The target was a bacterial DUF3842 domain-containing protein.

Target sequence: MKIAVIDGQGGGIGRVIVEKLRNELGQSCSIIALGTNAVASSMMLKAGANEGASGENAVTYSLKRADIIAGSVAILAANSYSGELTPRMAEAIASSEAIKILIPLNRCGIEISGANDEPLPIQVDHLVNRVKNIYDRISSSPSF

Starting minibinder, 64 residues: SEALEEMRARAALLLKAFRELAAEGVRVYGSDPSVSSDEFIAELQEAYDRDEDFGDYDIYIKKN

Modelled complex:
């Protein structure tokens, strides 16, 4: 199972997601860090991702290998992260068949009805627990 | 201008980070995987010396 973690700016949210995913899932999960810029992808690699990429083609190409996409809800918005997340990148994320597990905290004008106003660390914990539940189901089910 | 200086400062930090990653055995490469990390980083250095932004570069980073 491959988890793509997507972030921009300095990679701060992505770093926390990657650290907690690595702590909860150990070395058996494969994490690919996708940055809207190289600072973000490098930060997430140092946090425990197995590989990283930045650049429009590199990110859209790497997304094809993901089973789960994690990050802020902003990664679905064209021109988020001050334009660094291009319309093509947003389309690739949204069109992916990967399960999107997203934090509803961002500045791109997206609000999710029913979402709680919880602090960022708590929102990251919820995301990580959701990923772990999916990971555990796949690990116990695929005896075909 | 100040925008150019900020871009160059950020690019310089990225080049340093890529060299540190390569020194730790992390592969840093672009669209041509036959180009070594040292060669690719040198290409980025040349772009930096020309005042070019890295935003147009596809950059992959992979632990061995």
């Amino acid at each position: 199972m491959k988890i793509a973690v997507i972030d921009g700016q300095g990679g701060g949210i992505g770093r926390v997601i990657v650290e907690k995913l690595r702590n909860e899932l150990g070395q058996s999960c494969s994490i690919i860090a996708l940055g809207t810029n190289a600072v973000a992808s490098s930060m997430m690699l140092k946090a425990g991702a197995n590989e990283g990429a930045s650049g429009e083609n590199a990110v859209t190409y790497s997304l094809k290998r993901a089973d789960i996409i994690a990050g802020s809800v902003a990664i679905l918005a064209a021109n988020s992260y001050s334009g660094e997340l291009t319309p093509r990148m947003a389309e690739a994320i949204a069109s992916s068949e990967a399960i999107k597990i997203l934090i509803p905290l961002n500045r791109c004008g997206i609000e999710i009805s029913g979402a709680n106003d919880e602090p960022l660390p708590i929102q990251v914990d919820h995301l990580v627990n959701r990923v772990k539940n999916i990971y555990d189901r796949i690990s116990s089910s695929p005896s075909f | 201008s100040e925008a150019l200086e900020e871009m160059r400062a950020r690019a310089a930090l990225l080049l340093k980070a890529f060299r540190e990653l390569a020194a730790e055995g992390v592969r840093v490469y672009g669209s041509d995987p036959s180009v070594s990390s040292d060669e690719f980083i040198a290409e980025l250095q040349e772009a930096y010396d020309r005042d070019e932004d890295f935003g147009d570069y596809d950059i992959y980073i992979k632990k061995n």

Every structure and outcome here reflects a computed prediction of the interface, not a laboratory measurement.

## Round 1: D58S

The binder's loop residue D58 was changed to serine. Should D58S be adopted, the prediction ran, the target would be held more weakly. The aspartate had rested against target N57 and A58 and hydrogen-bonded to their backbone, whereas the serine could not be placed reliably. A shorter, uncharged side chain was probably a poor substitute for the carboxylate. The starting sequence remained the working design.

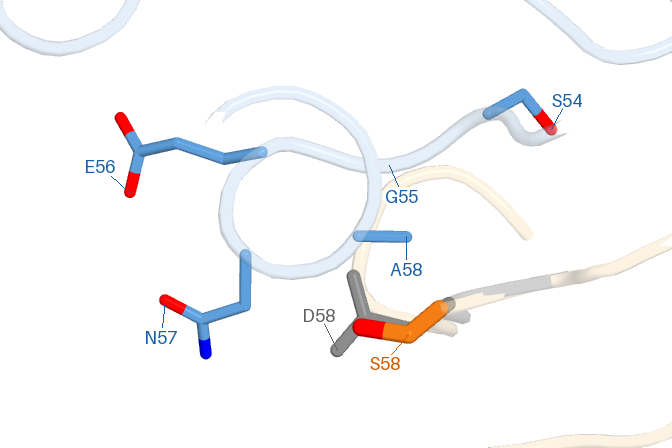
D58S is shown near target N57 and A58, with the old side chain gray, the new one orange and target residues blue. Dashes in these pictures mark polar contacts in a single prediction; the description keeps to bonds found in a majority of the models.

## Round 2: G55N

In the same binder loop, G55 became asparagine. Put simply, G55N was predicted to make the binder stick far more tightly. Glycine had made no consistent contact, while asparagine lay against target N37. Adding a polar side chain apparently let the binder engage a polar target loop that glycine could not reach. G55N entered the working design.

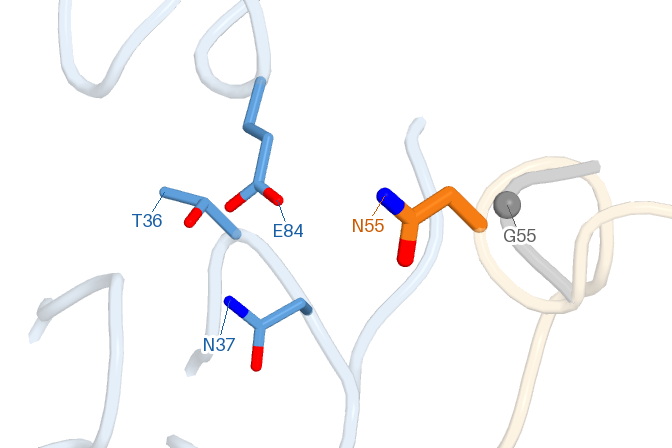
G55N is shown with target T36, N37 and E84.

## Round 3: D58Q

Glutamine replaced the binder's D58. With D58Q in place, modelled binding was far looser. Aspartate had hydrogen-bonded to the backbone of target N57 and A58, but the position of the glutamine was uncertain. Together with the serine result, this suggested that the site favored the length and charge of aspartate over polarity alone. The mutation was dropped.

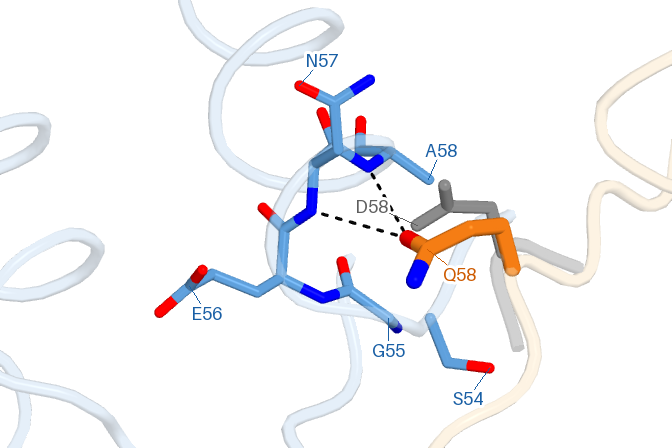
D58Q is shown beside target residues S54 through A58.

## Round 4: N55S

The binder's new loop asparagine was exchanged for serine. Were N55S adopted, the target was expected to be held more weakly. The contact with target N37 disappeared, and serine found no lasting partner, probably because it was too short. Binder D58 gained a hydrogen bond to target N57, but this did not make up the difference. The working design kept N55.

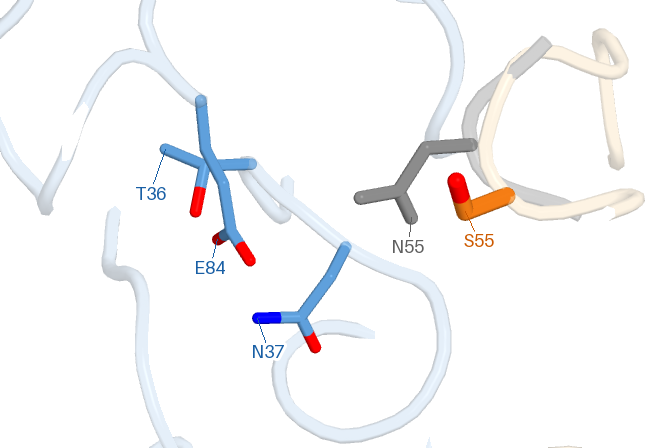
N55S is shown with target T36, N37 and E84.

## Round 5: F18V

In the binder's first helix, F18 became valine. In short, F18V made the predicted grip far weaker. Phenylalanine had only grazed target A38 and S42, and valine grazed S42 alone. Elsewhere, binder L14 lost contact with target V39, while binder E20 gained a salt bridge to target K46.

Such light contacts at position 18 hardly explained so large an effect. The small, beta-branched valine may have supported the helix and its packing less well. F18 was retained.

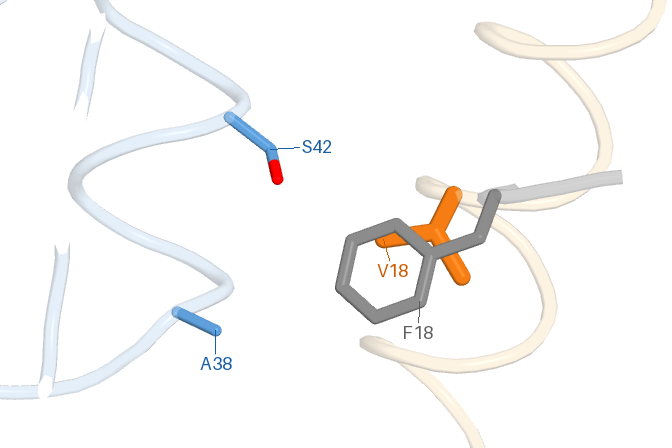
F18V is shown with target A38 and S42.

## Round 6: R10N

Earlier in that helix, binder R10 was changed to asparagine. Once R10N was introduced, the binder was predicted to bind more loosely. Both side chains touched target V39, but only arginine formed a salt bridge with target E84, making the lost charge pair the likely cause. Binder I61 also lost its packing against target G52, and binder D58 added a hydrogen bond to target N57. R10 stayed.

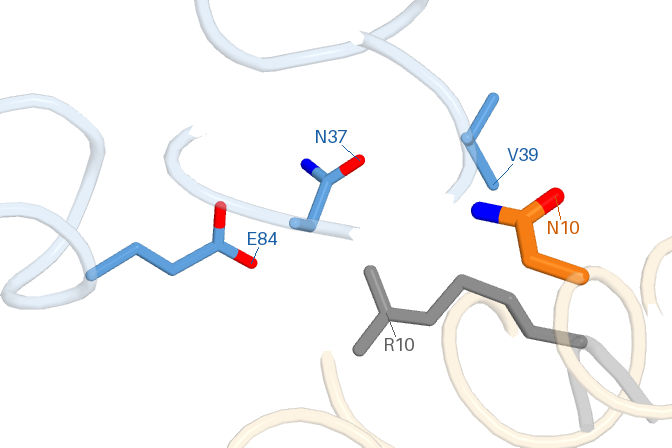
R10N is shown with target N37, V39 and E84.

## Round 7: Y57E

The binder's loop residue Y57 became glutamate. If Y57E were adopted, the computed hold on the target would be weaker. Tyrosine and glutamate each only brushed target S54 and G55, so direct contacts did not explain the result. An extra negative charge between binder D56 and D58 might have unsettled the loop. The working design was unchanged.

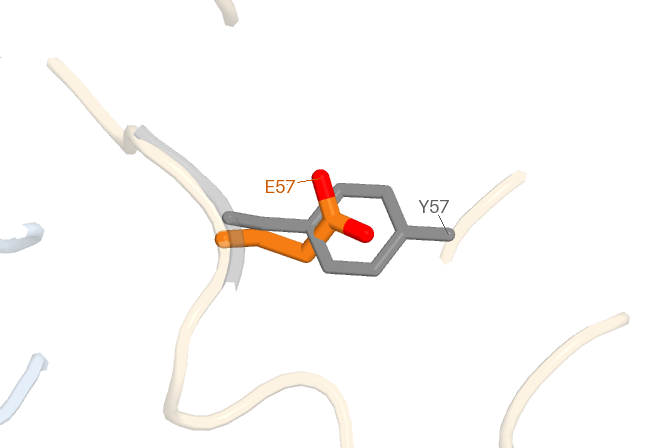
Y57E is shown with no target residue near enough to be drawn.

## Round 8: A17L

Leucine replaced A17 in the binder's first helix. Put simply, A17L made the modelled binder stick more tightly. Alanine had no persistent contact, whereas leucine reached M43 on a target helix. Binder V26 also settled against target L45. The larger hydrophobic side chain probably covered nonpolar surface that alanine had left open. A17L joined G55N in the working design.

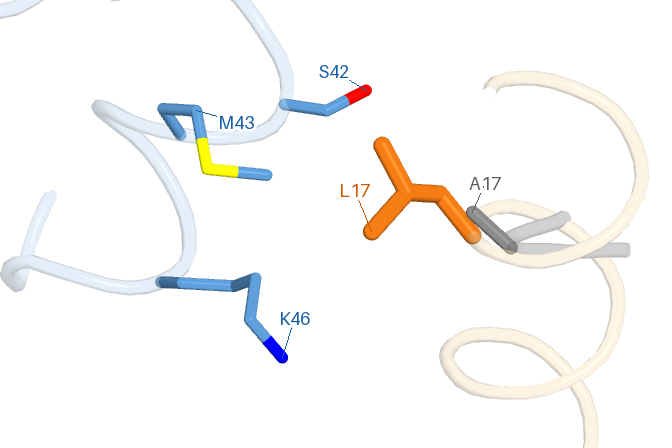
A17L is shown with target S42, M43 and K46.

## Round 9: I59Q

In the binder's second strand, I59 became glutamine. With I59Q installed, predicted binding was far looser. Both residues made the same backbone-to-backbone hydrogen bond with target S54, and binder L17 and L21 even gained contacts with target V39 and K46, respectively. The contacts therefore left the loss unexplained. Isoleucine is hydrophobic and favors strands, so it may have helped hold this one in shape. The mutation was set aside.

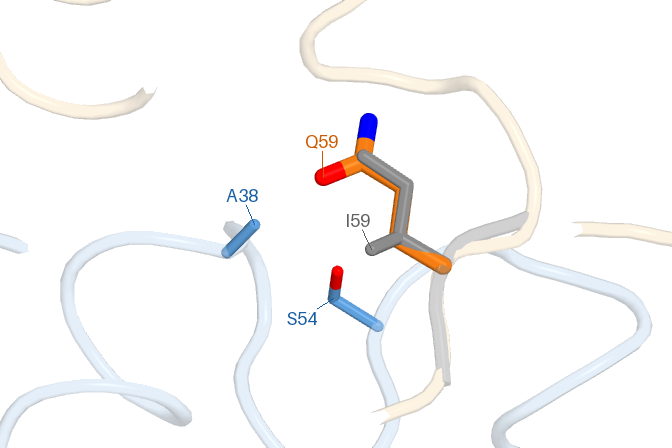
I59Q is shown with target A38 and S54.

## Round 10: L14A

L14 in the binder's first helix was shortened to alanine. Should L14A be adopted, the target was predicted to be held more tightly. Leucine had pressed against target A38 and V39, which alanine only skimmed. However, binder L17 gained contacts with target V39 and K46, and binder F18 now rested on target A38. Removing bulk at one position seemed to let its neighbors on the next helical turn fit more closely. L14A was carried forward.

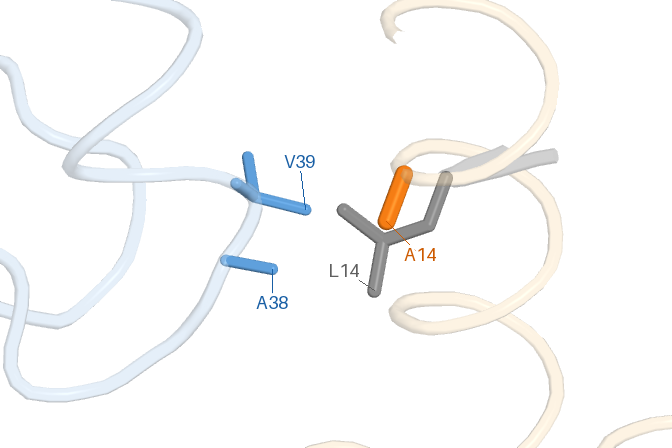
L14A is shown with target A38 and V39.

## Round 11: R10K

Lysine took the place of the binder's helical R10. In brief, R10K left the binder sticking about as before in the prediction. Lysine gave up arginine's contacts with target Q9, N37 and V39 but kept the salt bridge to target E84. Read alongside R10N, this implied that positive charge mattered more here than packing. The working design kept arginine.

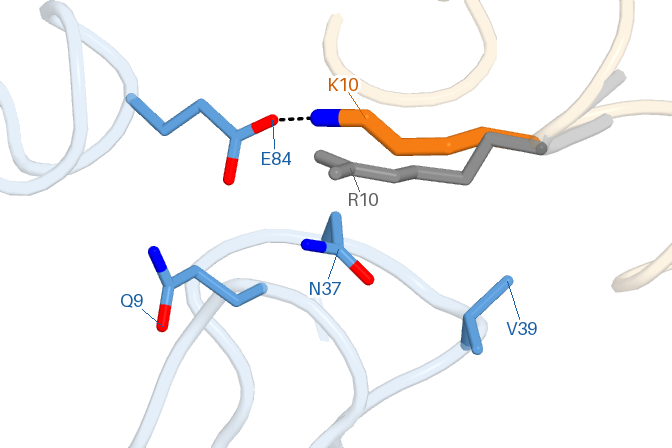
R10K is shown with target Q9, N37, V39 and E84.

## Round 12: D58Q

The loop mutation D58Q was tried again, now in a binder carrying L17 and A14. Once it was introduced, the binder was expected to bind more loosely. Glutamine lay against target N57 and A58 but made none of aspartate's hydrogen bonds to them. Binder N55 also lost its contact with target N37 and a hydrogen bond it had by then formed with target E84. Aspartate thus appeared to position the surrounding loop as well, and it was retained.

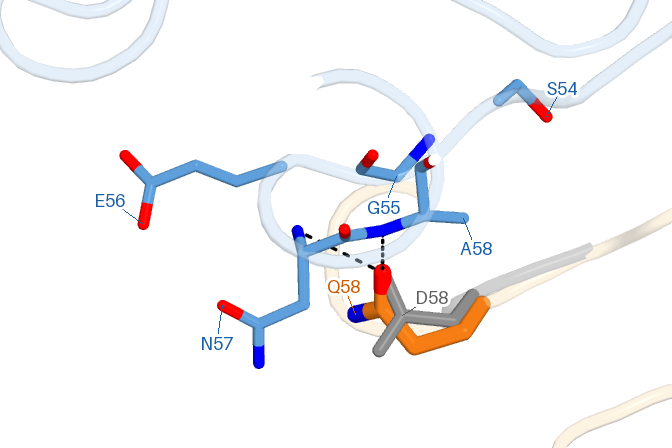
D58Q is shown with target S54, G55, E56, N57 and A58.

## Round 13: Y60F

In the binder's second strand, Y60 became phenylalanine. Were Y60F adopted, the predicted hold on the target would be about equally tight. Both rings sat against target A53 and A58. Because the two side chains differ only by a hydroxyl group, that group seemed to contribute little. Tyrosine remained in the working design.

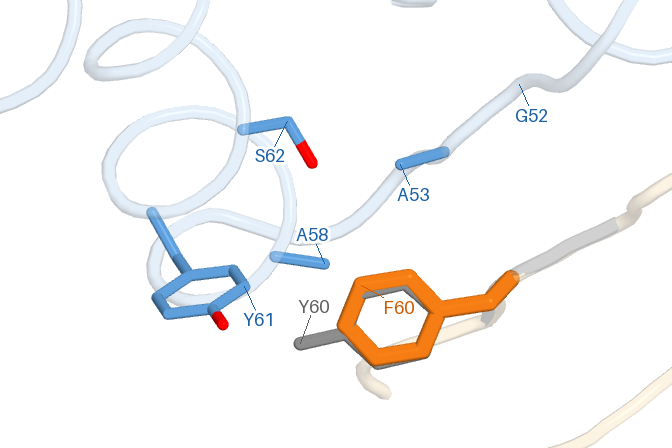
Y60F is shown with target G52, A53, A58, Y61 and S62.

## Round 14: F18L

The binder's helical F18 was exchanged for leucine. Put simply, F18L left computed binding much as it was. Phenylalanine had rested on target A38, while leucine only grazed target S42. Binder A14 picked up contact with target A38, and binder I61 lost contact with target S42. Leucine may have supplied the bulk and helix compatibility that valine lacked, although the two were tested with different neighbors at positions 14 and 17. F18 stayed.

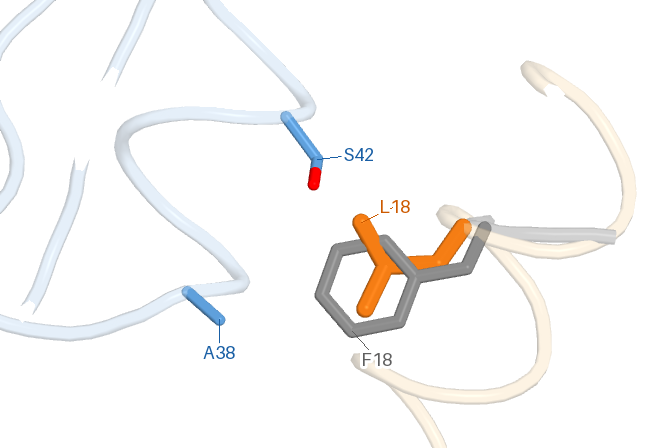
F18L is shown with target A38 and S42.

## Round 15: L17M

Methionine replaced the adjacent binder residue, L17. With L17M in place, the binder was predicted to bind about as before. Both side chains contacted target V39, S42, M43 and K46, though binder L21 lost its contact with K46. The site appeared to want a sizable hydrophobic side chain without demanding one exact shape. Leucine was kept.

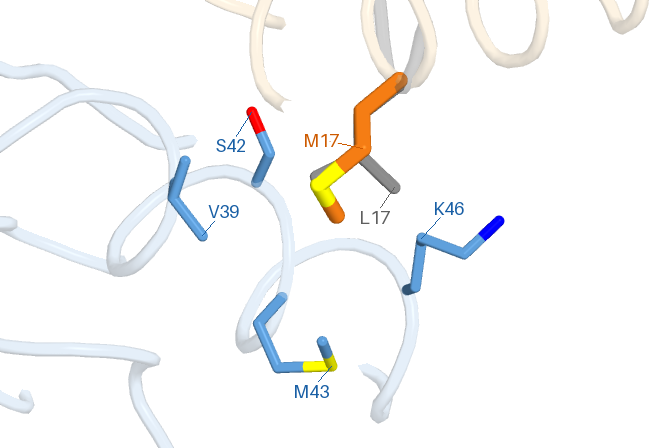
L17M is shown with target V39, S42, M43 and K46.

## Round 16: Y60Q

The binder's strand residue Y60 was changed to glutamine. If Y60Q were adopted, the target was expected to be held far more weakly. Tyrosine had lain against target A53 and A58, whereas glutamine only brushed these and target G52. Binder N55 also lost its hydrogen bond to target E84. Since phenylalanine had been tolerated, the likely requirement was a broad nonpolar ring over the two alanines. The mutation was not kept.

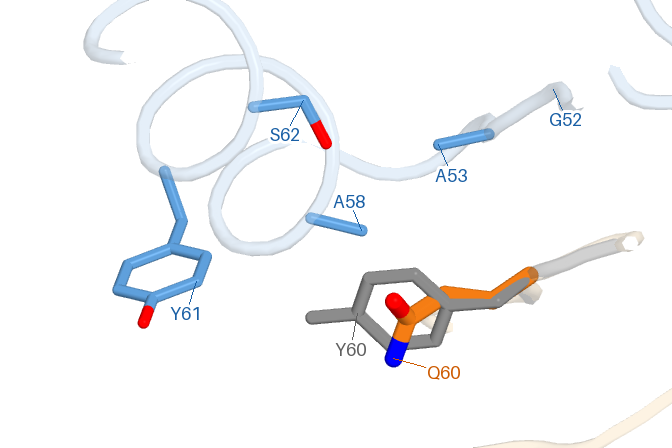
Y60Q is shown with target G52, A53, A58, Y61 and S62.

## The final design and the target's preferences

The best design overall carried L14A, A17L and G55N. It was predicted to bind far more tightly than the start, and its interface was modelled with confidence.

Final sequence: SEALEEMRARAALALKLFRELAAEGVRVYGSDPSVSSDEFIAELQEAYDRDEDFNDYDIYIKKN

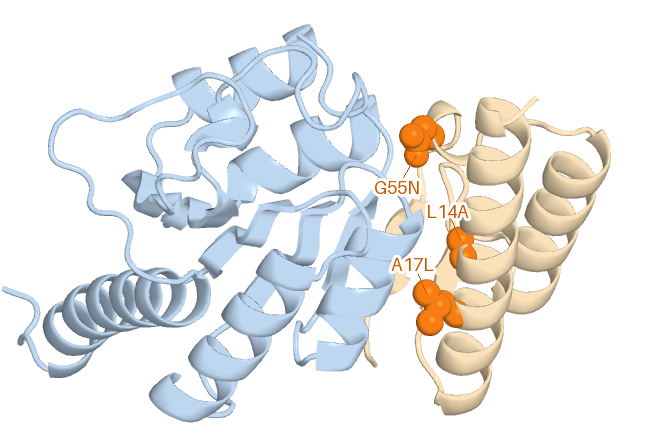
The whole final complex is shown with the target pale blue, the binder pale orange and the side chains that differ from the start as orange spheres.

The predictions favored a binder that met this target with a strand, a loop and a helix. Along the strand and just beyond it, binder I59, I61 and K63 made backbone hydrogen bonds with target S54, G52 and N50, respectively. Side chains still mattered there. Position 59 favored the hydrophobic isoleucine, and position 60 an aromatic ring over target A53 and A58. Glutamine was strongly disfavored at both.

In the binder's loop, the predictions favored particular polar residues: asparagine at 55, reaching target N37 and E84, and aspartate at 58, hydrogen-bonding to the backbone of target N57 and A58. The choices to avoid were glycine or serine at 55, serine or glutamine at 58, and glutamate in place of tyrosine at 57.

On the binder's helix, they favored arginine or lysine over neutral asparagine at 10, opposite target E84. Position 17 suited leucine or methionine against target V39 and M43, and position 18 suited phenylalanine or leucine, with valine best avoided. More bulk was not always preferred: with leucine at 17, the small alanine at 14 gave tighter predicted binding than a second leucine.